The target was a HEAT repeat domain-containing protein from a Gammaproteobacteria bacterium.

Target sequence: MNREEMFMQLMAVARETPETRRQLVTILSQEAFHRQSLLGTLLEDLRMRGAPVEFIECIGFLRDDDTAARALELLRG

Starting antibody Fv, numbered sequentially along each chain: VH: EVQLQQSGPELVKPGASVKISCKASGYTFTKHAMNWVKQSPEKSLEWIGEMYIRLDESTYNQNFKAKATLTVDQSSSTAYMQLKSLTSEDSAVYYCARGLISKTFSGYRGMDVWGTGTTVTVSS VL: DIQMTQSPASLSASVGATVTITCRTSENIDNRLAWYQQRQGKSPQLLVYAASTLADGVPSRFSGSGSGTQYSLKINSLQSEDVARYYCQHFFGLPWTFGGGTQLEIK

Computed backbone of the complex, before any changes:
């Protein structure tokens, strides 16, 4: 999958999983410094648990401001 | 067709550093995480760490954090591992190993293609 | 660290026999376990992942099973080319430790 396909798959999975959607909306609603810090912590937890590589990478992409804004719009809508 | 070709054997003195290369071919290099594994007679197989190539970020086994540094050159499809401050305990065969692709975010881990191996011998 | 205990450490069996290698874990790893085969002088090869999923190209006489803290690799109709050392590895929490290996020989 390319980055856009991975992003859209993450959005689809999050919309179908209420707890994941809620967690991501909470993180993505923060200002950039706190969002990036919270995502860093989430990534560390996911890596420690051996989460799927593409899921980890997609969460890592959300540290980018434009990607985060787009994700928040899709998850709230 | 999928291959991970590693650099040749290294004979080095205590205290030195080595950098092992792992050249990938036959697949899209960035789609897979790259793992590194040590094989020694005493401890058998030990997982060293994993490189998330799209992120250019690594996760390490705590026991190797002070020993190993993982890097990649995406333009040449090559992963590297540097080992520093070598001692006789570092004498081993080192492998790079490609991580499985999950077709969904619910997949599992595993190392589906292993490199050719690089023997490092630290003279006593 | 999660401890991975393989048994037996070595075994010998005749061509055509069925053999089973076990991997016990110090805590529940939720089927996040792989099995590898390493023939002498060669790199390891993946046999099974997710405890029971056979990797592409692996003969169907290999199978994985188990859950929780106990996992097994079964080889039906043992062939001479199955002489190798077999390892389990978990992917539940860091570090991702391996078992100590099991050496399989033909009688």
């Amino acid at each position: 999958m390319n980055r856009e396909e991975m992003f859209m798959q993450l959005m689809a999975v999050a919309r179908e999983t209420p707890e994941t959607r809620r967690q991501l909306v909470t993180i993505l609603s923060q200002e950039a410094f706190h969002r990036q810090s919270l995502l860093g912590t989430l990534l560390e937890d996911l890596r420690m648990r051996g989460a799927p590589v593409e899921f980890i990478e997609c969460i890592g992409f959300l540290r980018d401001d434009d990607t985060a804004a787009r994700a928040l719009e899709l998850l709230r809508g | 067709e999928v291959q991970l070709q590693q650099s040749g054997p290294e004979l080095v003195k205590p205290g030195a550093s080595v950098k092992i290369s792992c050249k990938a071919s036959g697949y899209t290099f960035t789609k897979h995480a790259m793992n590194w594994v040590k094989q020694s007679p005493e401890k058998s197989l030990e997982w060293i760490g994993e490189m998330y190539i799209r992120l250019d970020e690594s996760t390490y086994n705590q026991n190797f954090k002070a020993k190993a540094t993982l890097t990649v050159d995406q333009s040449s499809s090559t992963a590297y591992m540097q080992l520093k401050s070598l001692t006789s305990e570092d004498s081993a065969v080192y492998y790079c190993a490609r991580g499985l692709i999950s077709k969904t975010f619910s997949g599992y881990r595993g190392m589906d293609v292993w490199g050719t191996g690089t023997t490092v011998t630290v003279s006593s | 660290d999660i401890q991975m205990t393989q048994s037996p450490a070595s075994l010998s069996a005749s061509v055509g026999a069925t053999v089973t290698i076990t991997c016990r874990t110090s805590e529940n790893i939720d089927n996040r376990l792989a099995w590898y085969q390493q023939r002498q002088g060669k790199s390891p090869q993946l046999l099974v992942y997710a405890a029971s999923t056979l990797a592409d190209g692996v003969p169907s006489r290999f199978s994985g099973s188990g859950s929780g803290t106990q996992y097994s690799l079964k080889i039906n109709s043992l062939q001479s080319e199955d002489v190798a050392r077999y390892y389990c590895q978990h992917f539940f929490g860091l570090p991702w430790t391996f078992g100590g290996g099991t050496q399989l020989e033909i009688k």

All structures and binding changes described here were computational predictions, not experimental observations.

The first step was heavy Phe105Trp in CDR-H3, where the phenylalanine lay against Gln9, Leu10, Val13, Glu54 and Phe55 of the target. Computed binding went down, and the starting design remained the parent sequence. The variant could not be placed reliably, so its contacts offered no explanation. Possibly the larger indole did not fit the site as the loop was then arranged.

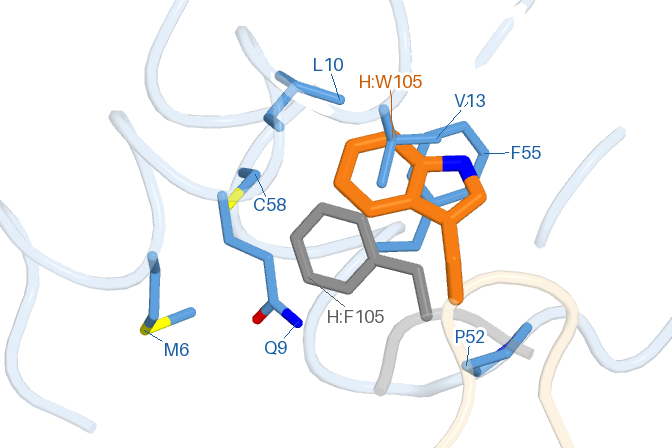
Heavy Phe105Trp overlaid on the parent's pose near target Gln9, Leu10, Val13 and Phe55, with the old side chain gray, the new one orange and target residues blue. Each close-up shows one of several predicted models, with close polar atoms joined by dashes; a bond that most other predictions lack is treated as absent in the text.

Step 2 was light Leu94Ile in CDR-L3. The leucine rested on target Met48 and shared a backbone hydrogen bond with it. The variant was superior by the score and became the parent sequence. Isoleucine kept both interactions, although neighboring light Gly93 lost its own backbone bond to Met48. The contacts did not account for the gain, but branching at the beta carbon may have favored a backbone shape suited to this target loop.

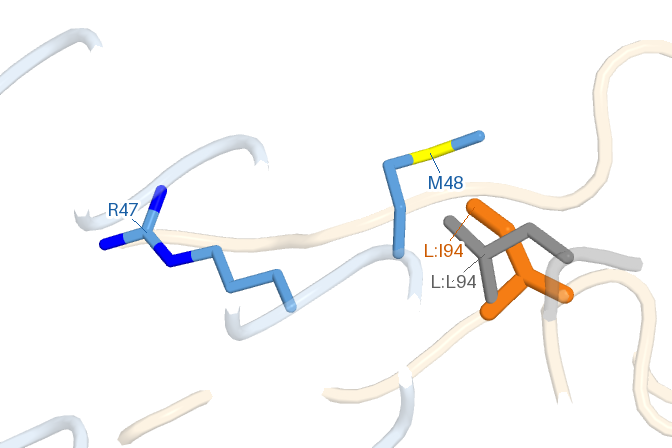
Light Leu94Ile beside target Arg47 and Met48.

Step 3 combined heavy Ser102Asp with light Gly93Asn. The serine had only grazed target Glu54, and the glycine target Met48. Computed binding went up, and both replacements were carried forward. Heavy Asp102 made no lasting contact, light Asn93 brushed target Met48 and Arg49, and heavy Phe105 slipped away from target Leu10 and Phe55. An indirect effect on loop shape was plausible, though neither replacement could be credited individually.

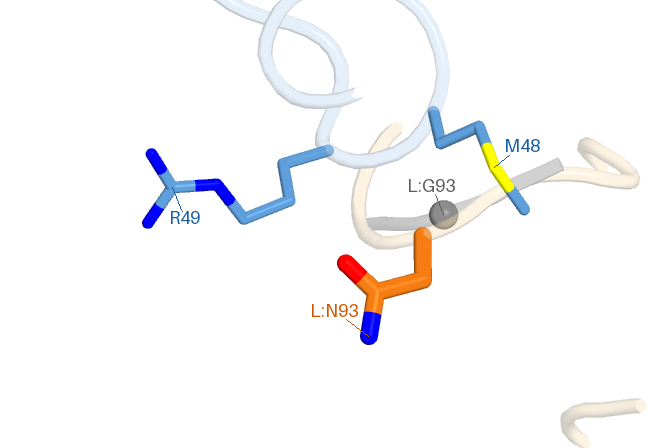
Light Gly93Asn next to target Met48 and Arg49.

In step 4, heavy Arg54Gly was paired with heavy Arg109Trp. Arg54, in CDR-H2, formed a salt bridge with target Glu57, hydrogen-bonded to the backbone of target Met1 and lay against target Met6 and Phe61. Arg109, in CDR-H3, bonded to the backbone of target Gly50 and Ala51. Computed binding went down sharply, and the pair was dropped. No dependable pose emerged. Losing both guanidinium groups probably removed polar anchors from separate parts of the site, though their shares of the loss were unknown.

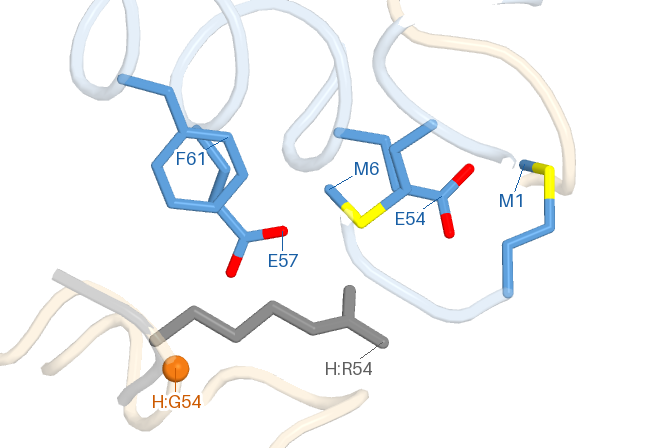
Heavy Arg54Gly overlaid on the parent's pose near target Met1, Met6, Glu57 and Phe61.

Step 5 introduced heavy Ala33Met and light Trp96Ile, at residues in marginal contact with target Val53 and Gly50, respectively. By the score, the variant was far inferior to the parent sequence, which was kept. The modelled complex was too uncertain to interpret. Methionine may have crowded Val53, or removing the tryptophan may have disturbed the junction between the heavy and light chains, which this part of CDR-L3 commonly supports.

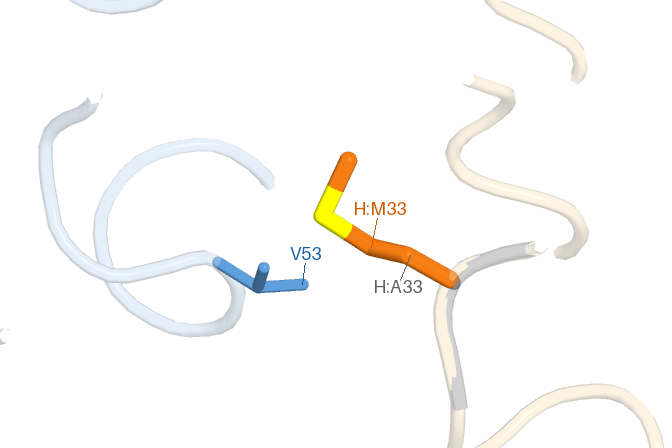
Heavy Ala33Met overlaid on the parent's pose beside target Val53.

Step 6 joined heavy Arg54Gly to heavy Leu55Ile. Next to the arginine and its salt bridge, the leucine covered target Ile56, Glu57, Gly60 and Phe61 along a helix. A large drop in computed binding followed, and neither replacement was retained. The binding geometry was left uncertain. Loss of the arginine could have been sufficient, so this step did not establish whether isoleucine alone would be tolerated.

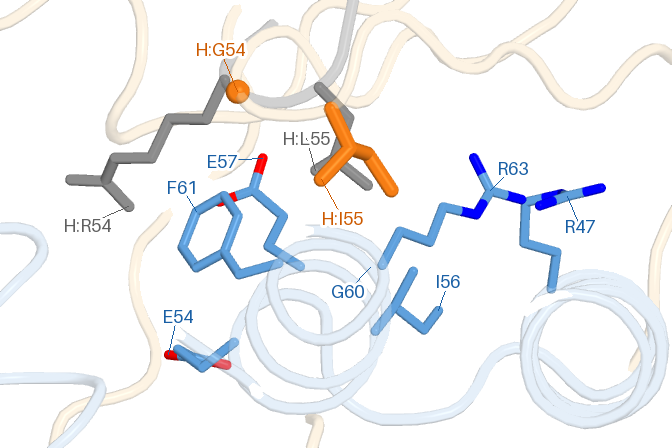
Heavy Arg54Gly and Leu55Ile near target Ile56, Glu57, Gly60 and Phe61.

The same positions received heavy Arg54Lys and Leu55Arg in step 7, changing the residues that met target Met1, Met6 and the helix around Glu57. This variant was much inferior by the score and was set aside. It had no trustworthy pose. Lysine preserved the charge but not arginine's flat, multidirectional hydrogen-bonding group, while the new arginine brought charge to a largely nonpolar patch. Either could have been responsible.

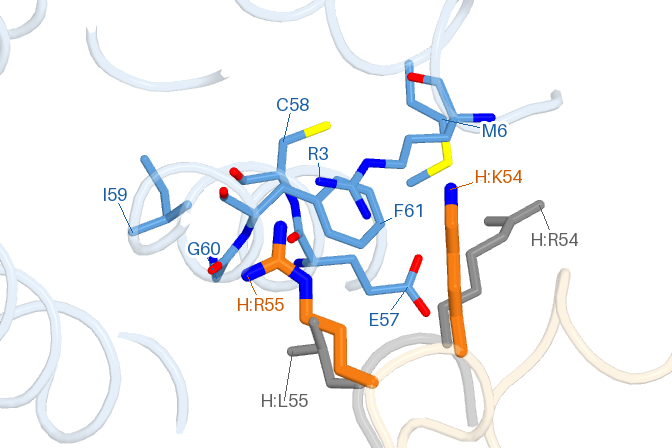
Heavy Arg54Lys and Leu55Arg overlaid on the parent's pose near target Met6, Glu57, Gly60 and Phe61.

Step 8 was light Ile94Phe, at the residue that lay on target Met48 and bonded to its backbone. Computed binding went down steeply, so isoleucine stayed. The new contacts could not be assigned with confidence. A rigid aromatic ring was perhaps too bulky for a position where the two backbones had to approach closely.

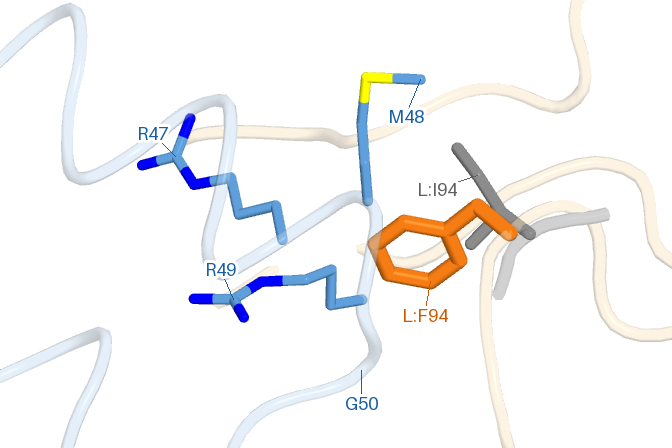
Light Ile94Phe overlaid on the parent's pose beside target Arg47, Met48 and Arg49.

Step 9 made the replacement light Ile94Thr at the same contact with target Met48. Computed binding was essentially unchanged, and the parent sequence kept isoleucine. Threonine preserved both the backbone hydrogen bond and the packing. Since it is smaller and more polar than isoleucine but also beta-branched, the results for leucine, isoleucine, phenylalanine and threonine together suggested that shape mattered more here than hydrophobicity.

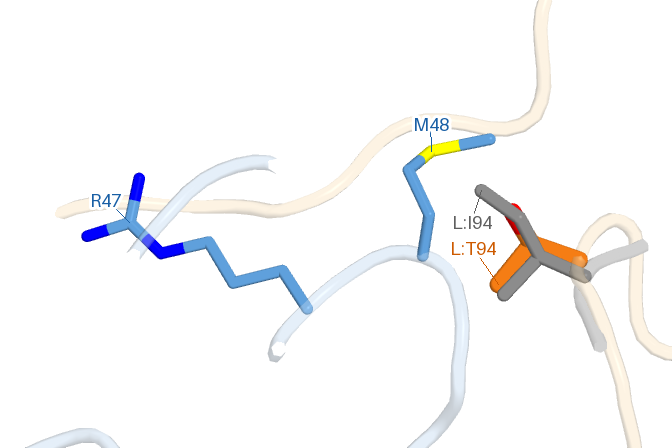
Light Ile94Thr beside target Arg47 and Met48.

Step 10 combined light Arg32Ser, in CDR-L1, with light Phe92Tyr. The arginine had no persistent target contact, and the phenylalanine skimmed target Met48, Arg49 and Gly50. The variant was inferior by the score and was not pursued. Serine likewise made no steady contact, and tyrosine skimmed the same residues, leaving the decline unexplained.

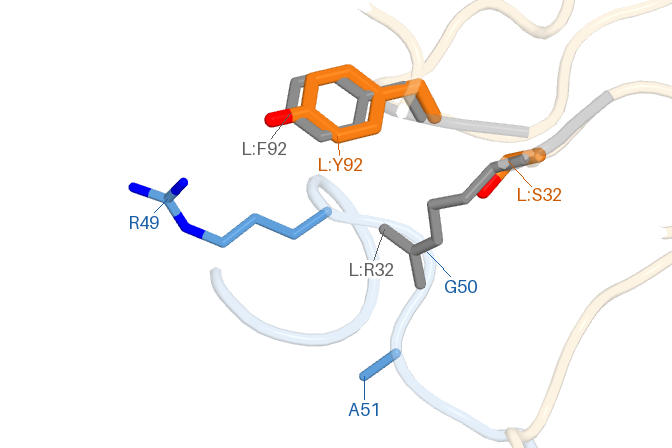
Light Arg32Ser and Phe92Tyr near target Arg49, Gly50 and Ala51.

In step 11, heavy Arg54Gly accompanied heavy Leu55Ala, replacing the salt-bridge partner of target Glu57 and the leucine over target Gly60 and Phe61. Computed binding went far down, leaving the parent sequence in place. No clear pose was obtained. Such small residues presumably could supply neither the charge pairing nor the packing. Every variant lacking heavy Arg54 had fared poorly, although each also carried another replacement.

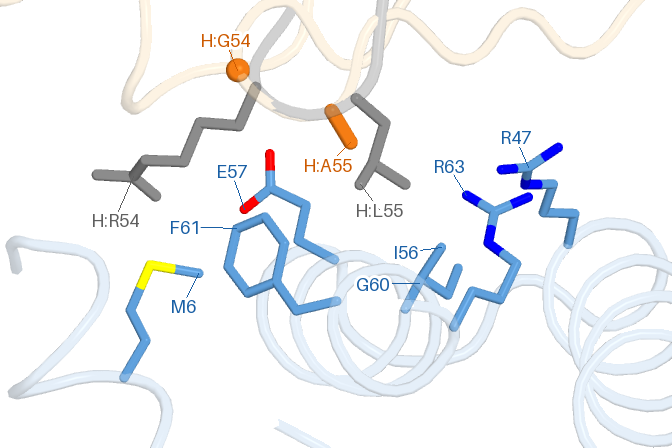
Heavy Arg54Gly and Leu55Ala overlaid on the parent's pose near target Met6, Glu57, Gly60 and Phe61.

Step 12 was heavy Glu50Trp, at the base of CDR-H2, where the glutamate made only a glancing contact with target Val53. The score placed the variant far below the parent sequence, and glutamate was retained. The predicted arrangement was unreliable. As with heavy Ala33Met, added bulk near Val53 may have held the target away, so a sparse contact did not necessarily mean spare room.

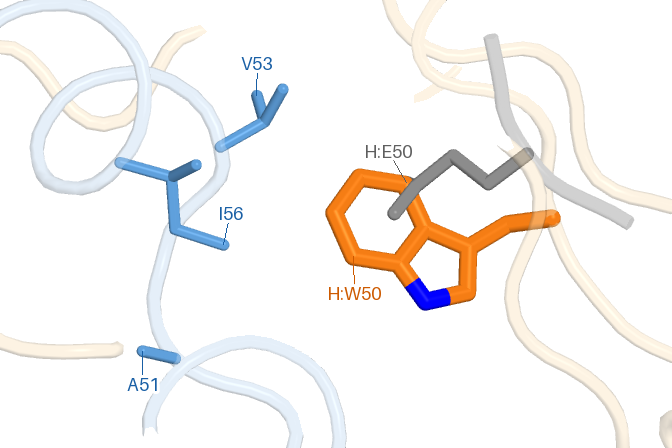
Heavy Glu50Trp near target Ala51, Val53 and Ile56.

Step 13 applied heavy Phe105Trp to a parent sequence that now carried heavy Asp102, light Asn93 and light Ile94. Here the phenylalanine lay against only Met1 and Gln9 of the target. Computed binding went up, and the variant became the new parent sequence. Tryptophan kept those contacts, extended to target Leu10, Val13, Pro52, Glu54 and Phe55, and hydrogen-bonded to Glu54. Its broad ring and NH donor apparently suited a nonpolar patch with an acidic edge. The contrast with step 1 suggested that the intervening replacements had altered how the loop met the target, making room for the indole.

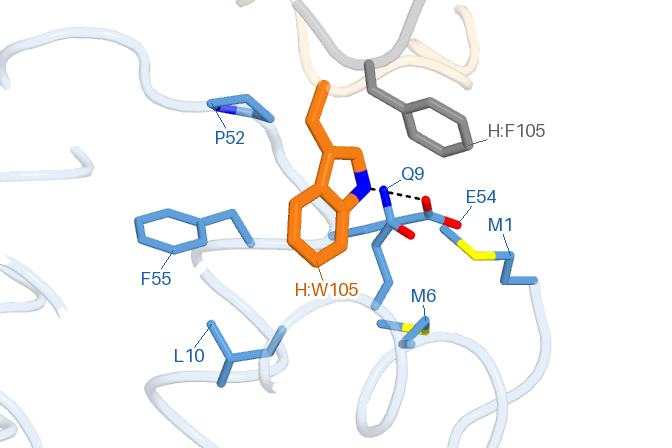
Heavy Phe105Trp among target Met1, Gln9, Leu10, Pro52, Glu54 and Phe55.

Step 14 was heavy Trp105Pro, replacing the ring that spanned this patch and bonded to target Glu54. The variant was inferior by the score, so tryptophan remained. Proline only grazed target Pro52. Heavy Arg54 gained a salt bridge with target Glu54, while light Arg32 lost a hydrogen bond it had by then formed with the backbone of target Gly50. The new salt bridge seemingly could not offset the lost aromatic surface, and proline may also have reshaped the loop.

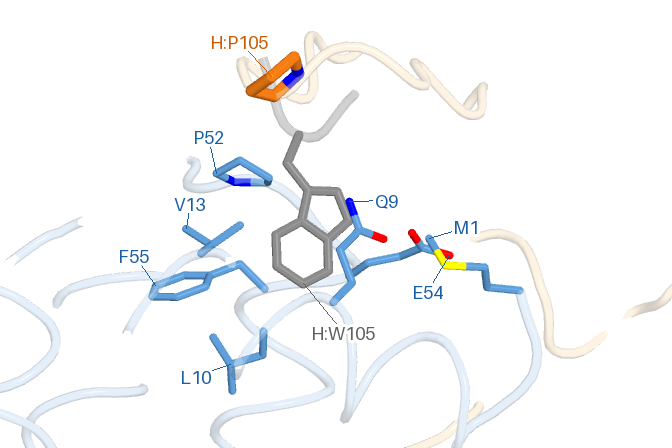
Heavy Trp105Pro near target Gln9, Leu10, Pro52, Glu54 and Phe55.

Step 15 was heavy Leu55Tyr, where the leucine sat against target Glu57, Gly60 and Phe61. Computed binding went down a long way, and the replacement was discarded. The variant had no well-defined pose. The shallow helix surface at Gly60 probably accommodated leucine more readily than a longer, rigid ring with a polar tip.

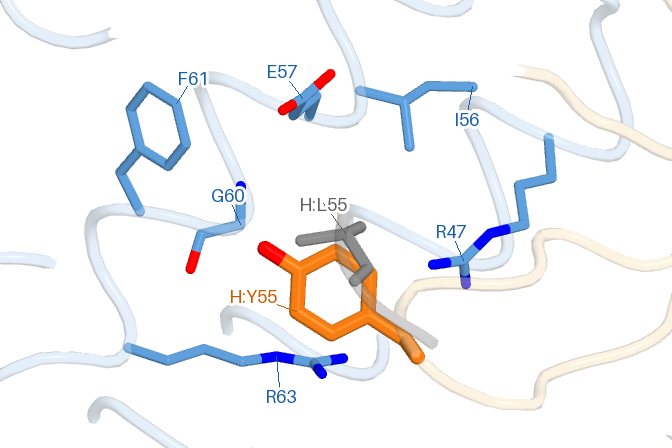
Heavy Leu55Tyr near target Glu57, Gly60, Phe61 and Arg63.

The best design was the one from step 13, carrying heavy Ser102Asp and Phe105Trp with light Gly93Asn and Leu94Ile. Its computed binding was far superior to that of the starting design, and its interface was predicted with confidence.

Final sequence: VH: EVQLQQSGPELVKPGASVKISCKASGYTFTKHAMNWVKQSPEKSLEWIGEMYIRLDESTYNQNFKAKATLTVDQSSSTAYMQLKSLTSEDSAVYYCARGLIDKTWSGYRGMDVWGTGTTVTVSS VL: DIQMTQSPASLSASVGATVTITCRTSENIDNRLAWYQQRQGKSPQLLVYAASTLADGVPSRFSGSGSGTQYSLKINSLQSEDVARYYCQHFFNIPWTFGGGTQLEIK

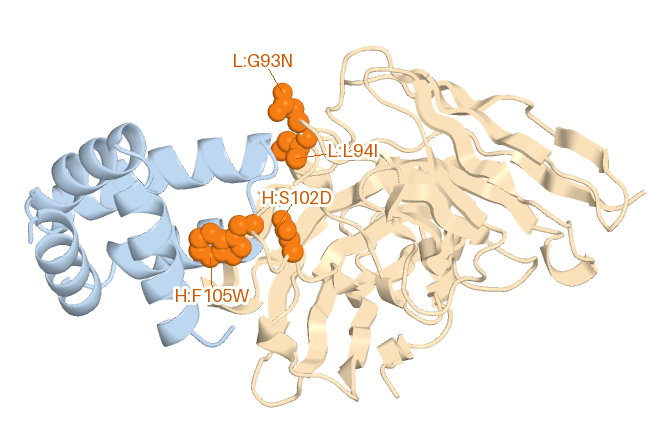
The whole final complex, with the target pale blue, the antibody pale orange and side chains that differ from the start as orange spheres.

Along the target's helix from Val53 to Arg63, the predictions favored keeping CDR-H2 intact, with arginine at heavy 54 to pair with target Glu57 and leucine at heavy 55 to cover Gly60 and Phe61. Heavy Glu57 formed salt bridges with target Arg47 and Arg63, and heavy Tyr52 and Thr59 added packing at Arg47, although these three positions were never varied.

At the patch around target Leu10, Val13 and Phe55, the predictions favored tryptophan at heavy 105, but only in the background containing heavy Asp102, light Asn93 and light Ile94. Along the loop from target Met48 to Ala51, they favored backbone recognition: a beta-branched isoleucine or threonine at light 94, with the arginines at heavy 109 and light 32 donating hydrogen bonds.

The predictions argued against the aromatic residues tried at heavy 50, heavy 55 and light 94, and against proline at heavy 105. With less certainty, because the replacements came in pairs, they also disfavored enlarging heavy Ala33, shrinking light Trp96 or giving up any of the interface arginines.